# Fitting an antibody to an acidic loop on a lipocalin-like protein

The surface this antibody covered was a single stretch of loop and strand, where acidic side chains mingled with valines and leucines. It belonged to a lipocalin-like protein from Flavobacteriaceae. Every structure and outcome here came from a computer model of the interface, with nothing measured.

Target sequence: MKKFILFFAISLTILSCNSDDDAISNETTVVGSWKLIEVYLDPGDGSGDFEPVTSEKIVEFRANGSVLSNGSICQPSPAIGESTSGTYSTEELIIVSEDCVDTELDIQYRLDGNNLILNYPCIEACSEKYVRL

Starting antibody Fv: VH: DVQLQESGPSLVKPSQTLSLTCSVTGDSVTSGFWSWIRKFPGNRLEYMGYVNLKGSAYYNPSLKSRISITRDTSKNQYYLDLNSVTTEDTATYYCANLRKGYWGQGTLVTVSA VL: DIVLTQSPATLSVTPGNSVSLSCRASQSVNIRLHWYQQKSHESPRLLIKAASVRESGIPSRFSGSGSGTDFTLSINSVETEDFGMYFCQQKYNLPITFGGGTKLEIK

Predicted structure:
């Protein structure tokens, strides 16, 4: 009695490795700080386009799964001052925040070359484009 | 452990208001989005709407003039009122929190003269 | 509303065999497509989220694929506990909509 119990203890160390795997997978993708450079708006002519904005809005994706901003992560806006926060999923490519009360639908994010795109659940298409800091 | 339980009448007459209660235990109705979904005979599911964490509601446009979803935070309950029902409103009604993955057991409501 | 069309309506399968269930959206829903299972006398149970991500506790024999308008739920080596109804759901636009379902029954 019994070296088989030692093999069960080795199984418990495998649970630690799962946490490390998640951390490793995040470091080469969205993790980091991002500064707003463009907003996608429909200018009323039937087609939308990304338009440059001057803003100090930053969205930070942390390795622990949290997202923070000095502005809104609930709607496209260059305004800062009221901080918002939430969590993100690298599997579903979404941001979830209890600060976002207007819809049950989640914010979708994607990486597009060197840019981060946030797609908001708007009736018309509405998005933000960011660059990595 | 979170549980959602529907309660209300199993039979409602045409033109009356269908009123259901969802009792929530193990979580707060002030946290997240709390929905009503119904399943018609023939297995068609319809999302009816929600009440959000501030007590504001969204309604499926197909039901907008007839539906009200409200809550009572002191009882930790939220409610469905569906006005002017017809036999086409016969369905199993579920309360749910789709983001958190909670569903009630469902309650069959028959609309019949 | 975004219409989700599921096919086939019914699948009869011998345990141990594999099946695929189809869901087609009337417009692109990107990856915002989810799969539910509903057994007799039970509430719907989330299986797959975001087209391909298994929910915690779901056996690995379940898998999802697709994006845009065409989606597939695959069950490898069906077990007797798997029979019941399967629904797809989109969370791309409000109102949230569901497919008409596929009944999986043991042969």
């Amino acid at each position: 009695m019994k070296k088989f119990i030692l093999f069960f203890a080795i199984s418990l160390t495998i649970l630690s490795c799962n946490s490390d795997d998640d951390a490793i997978s995040n470091e080469t993708t969205v993790v980091g700080s991002w500064k707003l450079i463009e907003v996608y708006l429909d200018p009323g002519d039937g087609s939308g386009d990304f338009e440059p904005v001057t803003s100090e809005k930053i969205v930070e994706f942390r390795a622990n799964g949290s997202v923070l901003s000095n502005g809104s992560i609930c709607q496209p806006s260059p305004a800062i001052g009221e901080s918002t926060s939430g969590t993100y999923s690298t599997e579903e490519l979404i941001i979830v925040s209890e600060d976002c009360v207007d819809t049950e639908l989640d914010i979708q994010y994607r990486l597009d070359g060197n840019n981060l795109i946030l797609n908001y659940p708007c009736i018309e298409a509405c998005s933000e484009k960011y660059v990595r800091l | 452990d979170v549980q959602l339980q529907e309660s209300g009448p199993s039979l409602v007459k045409p033109s009356q208001t269908l009123s259901l209660t969802c009792s929530v235990t193990g979580d707060s109705v002030t946290s997240g989005f709390w929905s009503w979904i119904r399943k018609f005979p023939g297995n068609r599911l319809e999302y009816m709407g929600y009440v959000n964490l501030k007590g504001s509601a969204y309604y499926n446009p197909s039901l907008k003039s007839r539906i009200s979803i409200t809550r009572d935070t002191s009882k930790n309950q939220y409610y469905l009122d569906l006005n002017s029902v017809t036999t086409e409103d016969t369905a199993t009604y579920y309360c749910a929190n789709l983001r958190k993955g909670y569903w009630g057991q469902g309650t069959l409501v028959t609309v019949s003269a | 509303d975004i219409v989700l069309t599921q096919s086939p309506a019914t699948l009869s399968v011998t345990p141990g065999n594999s099946v695929s269930l189809s869901c087609r959206a009337s417009q692109s829903v990107n990856i915002r497509l989810h799969w539910y299972q509903q057994k007799s006398h039970e509430s719907p149970r989330l299986l797959i989220k975001a087209a391909s991500v298994r929910e915690s506790g779901i056996p690995s024999r379940f898998s999802g694929s697709g994006s845009g308008t065409d989606f597939t739920l695959s069950i490898n080596s069906v077990e007797t506990e798997d029979f019941g109804m399967y629904f797809c759901q989109q969370k791309y636009n409000l109102p949230i909509t569901f497919g008409g379902g596929t009944k999986l029954e043991i042969k």

Heavy- and light-chain residues carry the prefixes H: and L:, and target residues carry none. Numbering runs sequentially along each chain, without an antibody scheme. Each mutant was built on the running best and compared with it.

## 1. H:R99I/L:V53S

In CDR-H3, H:Arg99 touched Val96, hydrogen-bonded to the Glu104 backbone and formed a salt bridge with Asp106. L:Val53, in CDR-L2, rested against Glu91.

Predicted binding was far weaker, and the mutant had no reliable placement. Isoleucine cannot make arginine's polar bonds, a plausible cause, though the serine may have contributed.

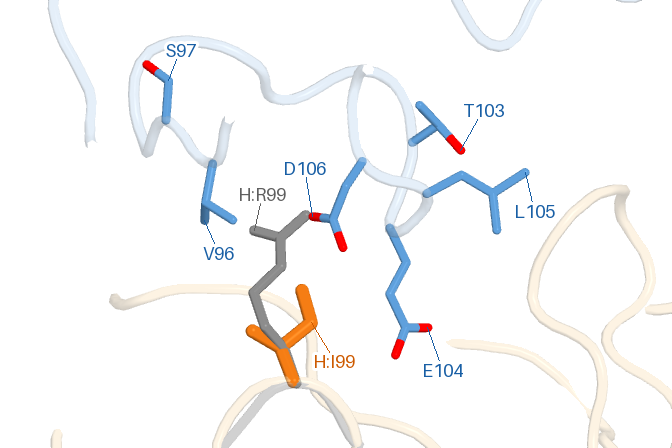
H:R99I laid onto the earlier pose near Val96, Glu104 and Asp106, with the old side chain gray, the new one orange and the target blue. Only one of the repeated predictions is pictured each time, with dashes for its possible hydrogen bonds; a bond that most other predictions lack is treated as absent in the text.

## 2. H:F33K/L:I96N

The ring of H:Phe33, in CDR-H1, lay against Val101, Thr103 and Glu104, while L:Ile96 in CDR-L3 met Leu105.

These swaps made predicted binding much weaker and left the pose uncertain. Both put polar groups in place of hydrophobic contacts, so either could have been responsible.

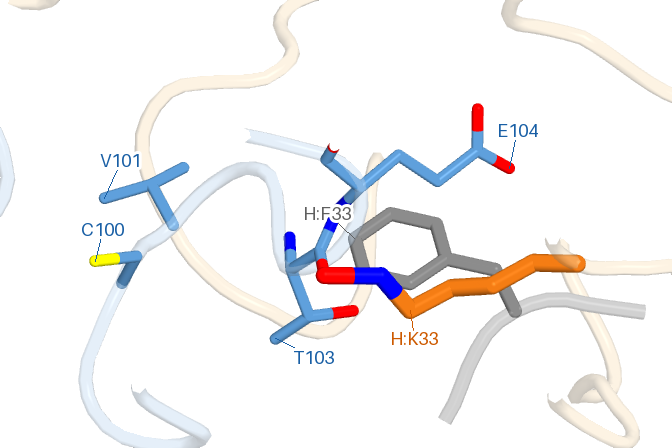
H:F33K beside Val101, Thr103 and Glu104.

## 3. H:F33H/H:R99H

Histidine replaced both H:Phe33, over Val101, Thr103 and Glu104, and H:Arg99, the partner of Asp106.

Again predicted binding was far weaker, with no dependable pose. Histidine is more polar than phenylalanine and, being short and mostly neutral, probably a poor substitute for arginine.

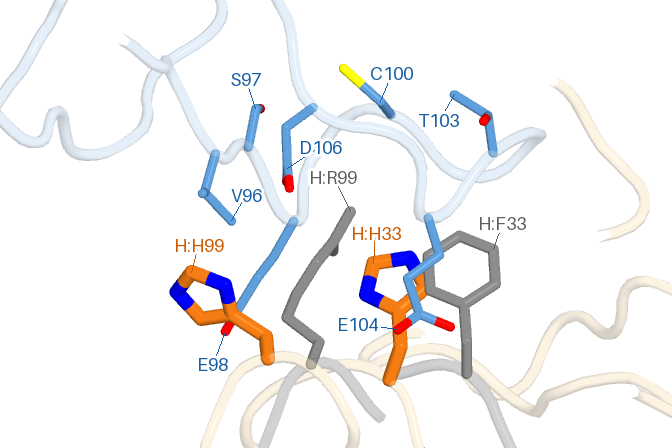
H:F33H/H:R99H with Val96, Thr103, Glu104 and Asp106.

## 4. L:I31F

L:Ile31, in CDR-L1, made a hydrophobic contact with Leu93.

This swap alone left predicted binding much weaker, and the model could not settle on a complex. Phenylalanine is also hydrophobic, which suggested that its size or shape was the trouble.

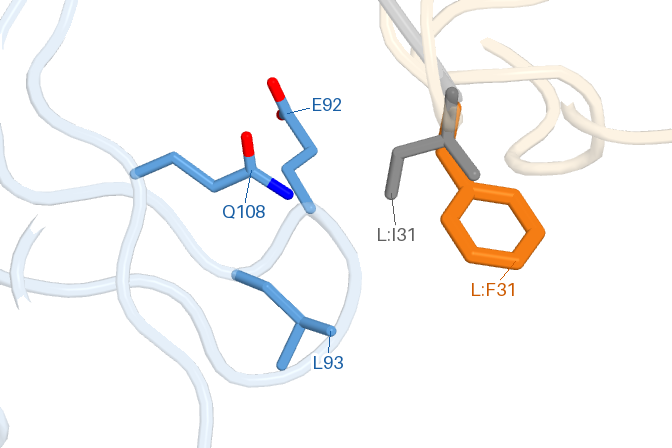
L:I31F near Glu92, Leu93 and Gln108.

## 5. L:A50R/L:I96F

Little L:Ala50 sat against Glu92 from CDR-L2, and L:Ile96 touched Leu105.

The result was far weaker predicted binding and an unresolved pose. Arginine beside a glutamate sounds attractive, but both swaps added bulk, and either may have crowded the interface.

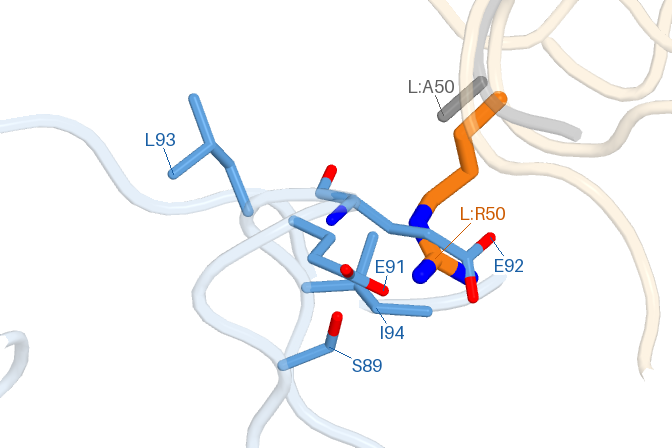
L:A50R laid onto the earlier pose near Glu91, Glu92 and Leu93.

## 6. H:F33Y

This swap added just a hydroxyl to the ring that touched Val101, Thr103 and Glu104.

Predicted binding became much weaker, and no trustworthy pose emerged. The site may have had neither room nor a bonding partner for that hydroxyl.

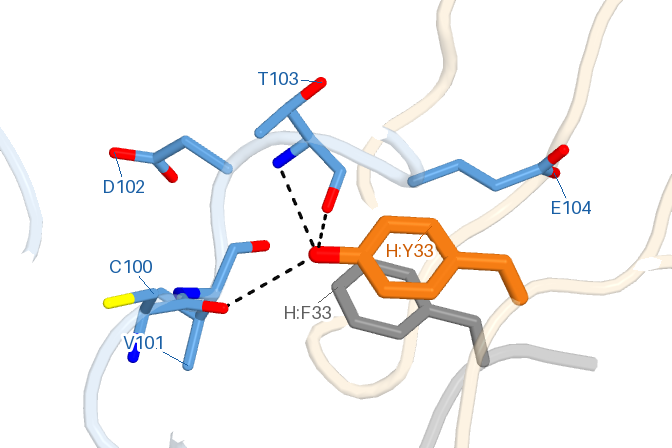
H:F33Y against Val101, Thr103 and Glu104.

## 7. H:S31D/L:R32Q

H:Ser31, in CDR-H1, had no consistent contact with the target. L:Arg32, in CDR-L1, formed salt bridges with Glu92 and Asp106.

Predicted binding was stronger, and this mutant replaced the starting design as the running best. H:Asp31 still had no lasting contact, while L:Gln32 hydrogen-bonded to the Glu92 backbone and touched Gln108. Nearby, L:Ile31 reached Glu92, and L:Lys91 gained contact with Leu105 and a backbone hydrogen bond to Gln108. A closer light-chain fit may have outweighed the lost salt bridges, although neither swap was tested alone.

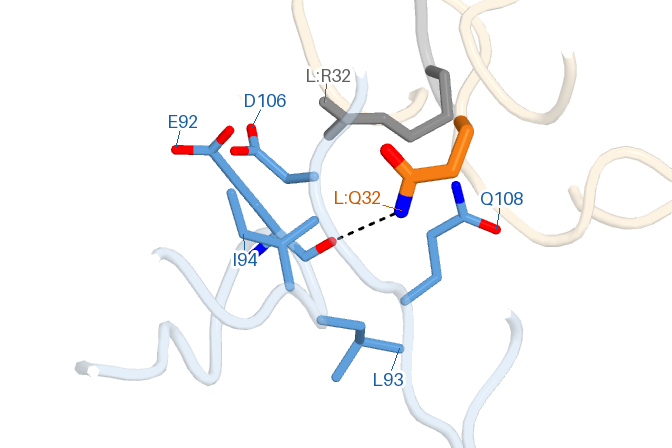
L:R32Q among Glu92, Asp106 and Gln108.

## 8. H:R99M/L:Y92L

H:Arg99 still held Glu104 and Asp106. In CDR-L3, L:Tyr92 touched Gln108 and Asn119, its backbone hydrogen-bonding to Gln108.

The pair gave far weaker predicted binding, without a credible pose. Methionine is long like arginine but uncharged, so the missing salt bridge was a likely factor. The leucine's share was unknown.

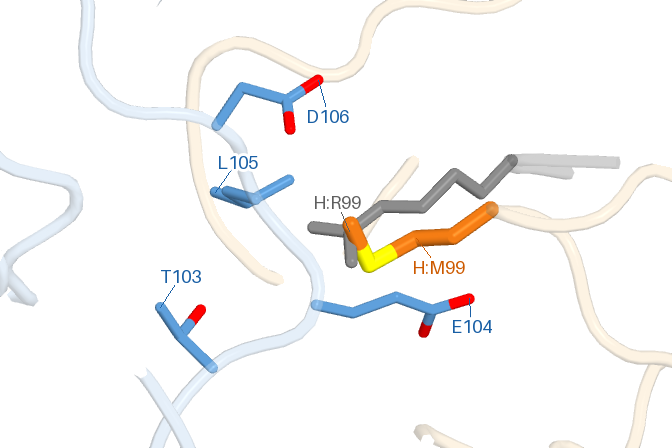
H:R99M near Glu104, Leu105 and Asp106.

## 9. H:S35T/H:L53P

In the running best, H:Ser35 of CDR-H1 hydrogen-bonded to Glu104, and H:Leu53 of CDR-H2 leaned on Val101.

Together the swaps made predicted binding stronger, and both were carried forward. H:Thr35 kept the hydrogen bond, H:Pro53 kept the Val101 contact, and H:Phe33 now reached Asp102 too. Threonine and proline are more constrained than the residues they replaced, so either may have steadied the heavy-chain loops.

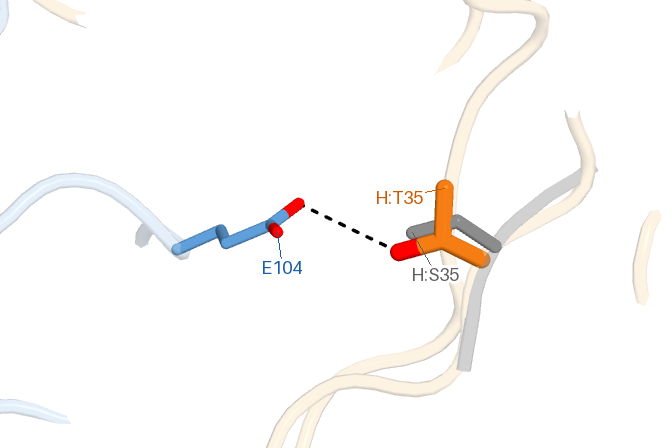
H:S35T next to Glu104.

## 10. H:R99N

H:Arg99 now lay along Glu104, hydrogen-bonded to the backbone of Glu104 and Leu105, and paired with Asp106.

With only this change, predicted binding was much weaker and the placement doubtful. Asparagine can donate hydrogen bonds but lacks arginine's reach and charge. No earlier replacement here had offered both either, suggesting that the site needed the combination.

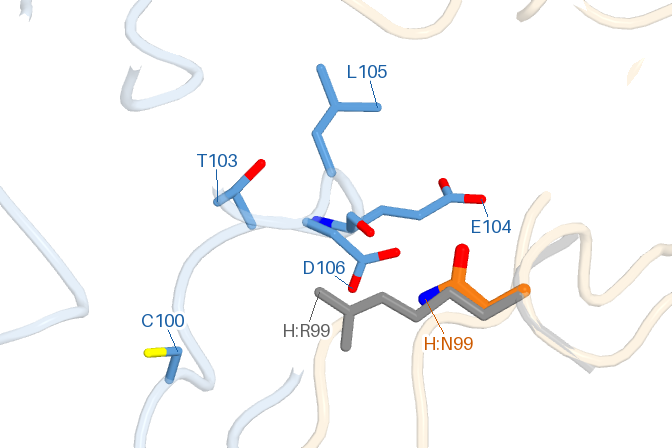
H:R99N laid onto the earlier pose near Glu104, Leu105 and Asp106.

## 11. H:N52H/L:A50N

From CDR-H2, H:Asn52 hydrogen-bonded to the Val101 backbone. L:Ala50 remained against Glu92.

Far weaker predicted binding followed, and the model found no convincing arrangement. Histidine may have spoiled the hydrogen bond's geometry, or asparagine may have been too large for the alanine's place, as arginine perhaps had been.

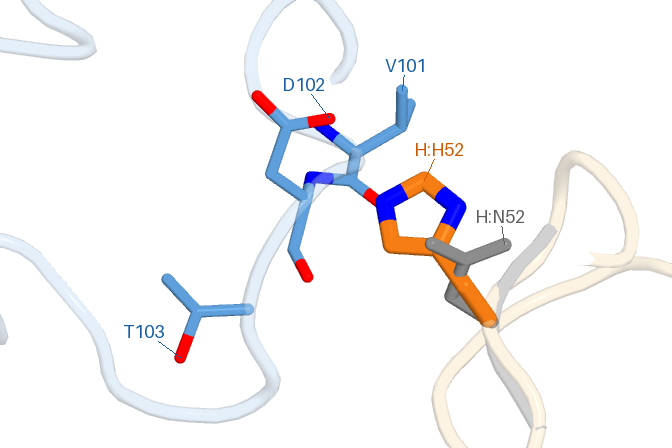
H:N52H laid onto the earlier pose beside Val101, Asp102 and Thr103.

## 12. H:P53Y/L:N30K

H:Pro53 rested on Val101, while L:Asn30 in CDR-L1 had no persistent contact at this stage.

Predicted binding came out much weaker. H:Tyr53 still touched Val101 and added a hydrogen bond to the Glu98 backbone, and L:Lys30 only grazed Gln108. However, H:Phe33 lost Asp102, a salt bridge between H:Lys54 and Asp102 disappeared, and H:Arg99 no longer lay snugly along Glu104. The large tyrosine may have shifted the heavy chain's seating, though the lysine could not be excluded.

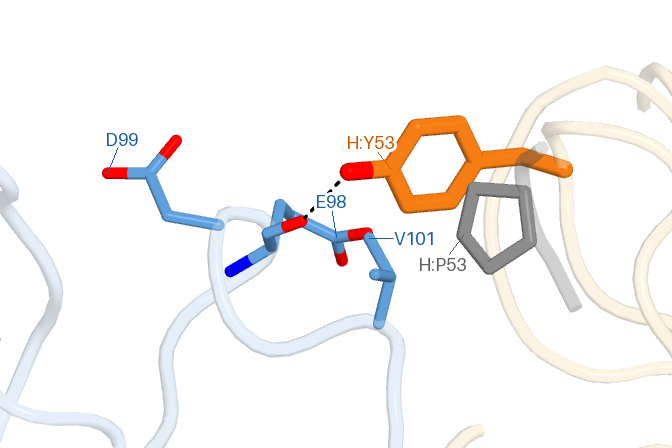
H:P53Y near Glu98, Asp99 and Val101, with the old binder laid onto the new pose.

## 13. H:F33M/L:I31Y

H:Phe33 covered the stretch from Val101 to Glu104, and L:Ile31 touched Glu92 and Leu93.

This mutant's predicted binding was far weaker. H:Met33 reached the same residues as the ring had, but L:Tyr31 kept only Leu93. Glu104 lost its hydrogen bond from H:Thr35 and its contact with H:Leu98, and the H:Lys54 salt bridge went too. An aromatic at L:31 had already fared badly alone, so the tyrosine could have been enough, leaving methionine's effect unclear.

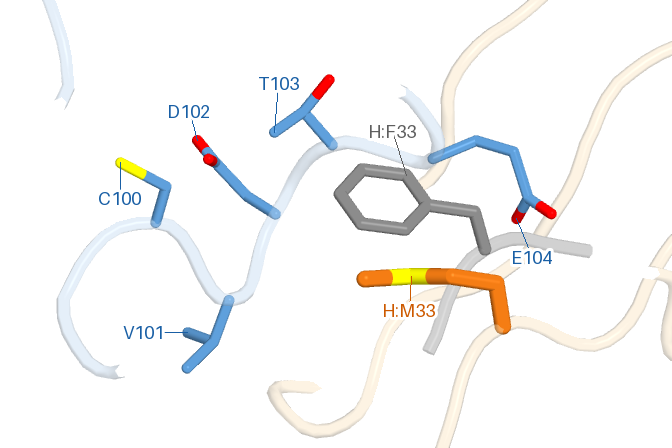
H:F33M against Val101, Asp102, Thr103 and Glu104.

## 14. L:Y92N

L:Tyr92 lay against Gln108 and hydrogen-bonded to it through its own backbone.

The swap gave stronger predicted binding and became the running best. L:Asn92 hydrogen-bonded to Gln108, as did L:Asn30, and H:Arg99 regained Val96. Meanwhile H:Phe33 and H:Lys54 let go of Asp102, and H:Thr35 lost its bond to Glu104. A small amide probably suited Gln108 better than a bulky ring. Similar losses had accompanied weaker mutants, so those contacts alone did not explain the outcomes.

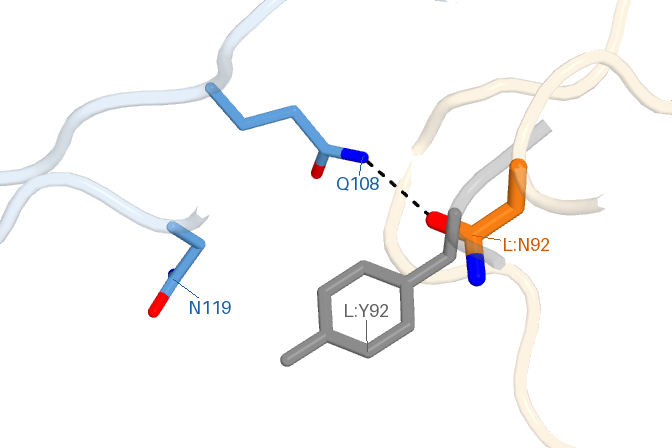
L:Y92N beside Gln108 and Asn119.

## What this target wants

The best design carried H:S31D/H:S35T/H:L53P/L:R32Q/L:Y92N. Its predicted binding was far stronger than the starting design's, and its interface was modelled with confidence.

Final sequence: VH: DVQLQESGPSLVKPSQTLSLTCSVTGDSVTDGFWTWIRKFPGNRLEYMGYVNPKGSAYYNPSLKSRISITRDTSKNQYYLDLNSVTTEDTATYYCANLRKGYWGQGTLVTVSA VL: DIVLTQSPATLSVTPGNSVSLSCRASQSVNIQLHWYQQKSHESPRLLIKAASVRESGIPSRFSGSGSGTDFTLSINSVETEDFGMYFCQQKNNLPITFGGGTKLEIK

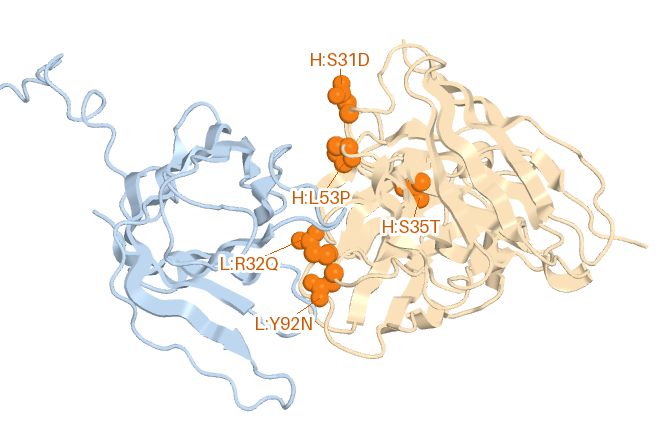
The final complex, with the target pale blue, the binder pale orange and the side chains that differ from the start as orange spheres.

The predictions favored a long, positive arginine at H:99 for Asp106 and the Glu104 backbone, a plain phenyl ring at H:33 over Val101, Thr103 and Glu104, and a compact aliphatic residue at L:31 against Leu93. Around Gln108 they favored neutral amides, most clearly L:Asn92, supported by L:Asn30 and L:Gln32.

With less certainty, since they changed only in pairs, the predictions also favored H:Asn52 and H:Pro53 at Val101 and a small L:Ala50 at Glu92. Contacts that stayed without being tested included H:Tyr47 and H:Tyr50 at Glu104, L:Lys49 at Glu92 and L:Leu94 at Leu105.

The predictions argued against removing the arginine at H:99, adding a hydroxyl at H:33 or putting an aromatic at L:31. They also gave no support to adding positive charge simply because the surface was acidic: every mutant that introduced lysine or arginine had weaker predicted binding, although each carried a second swap.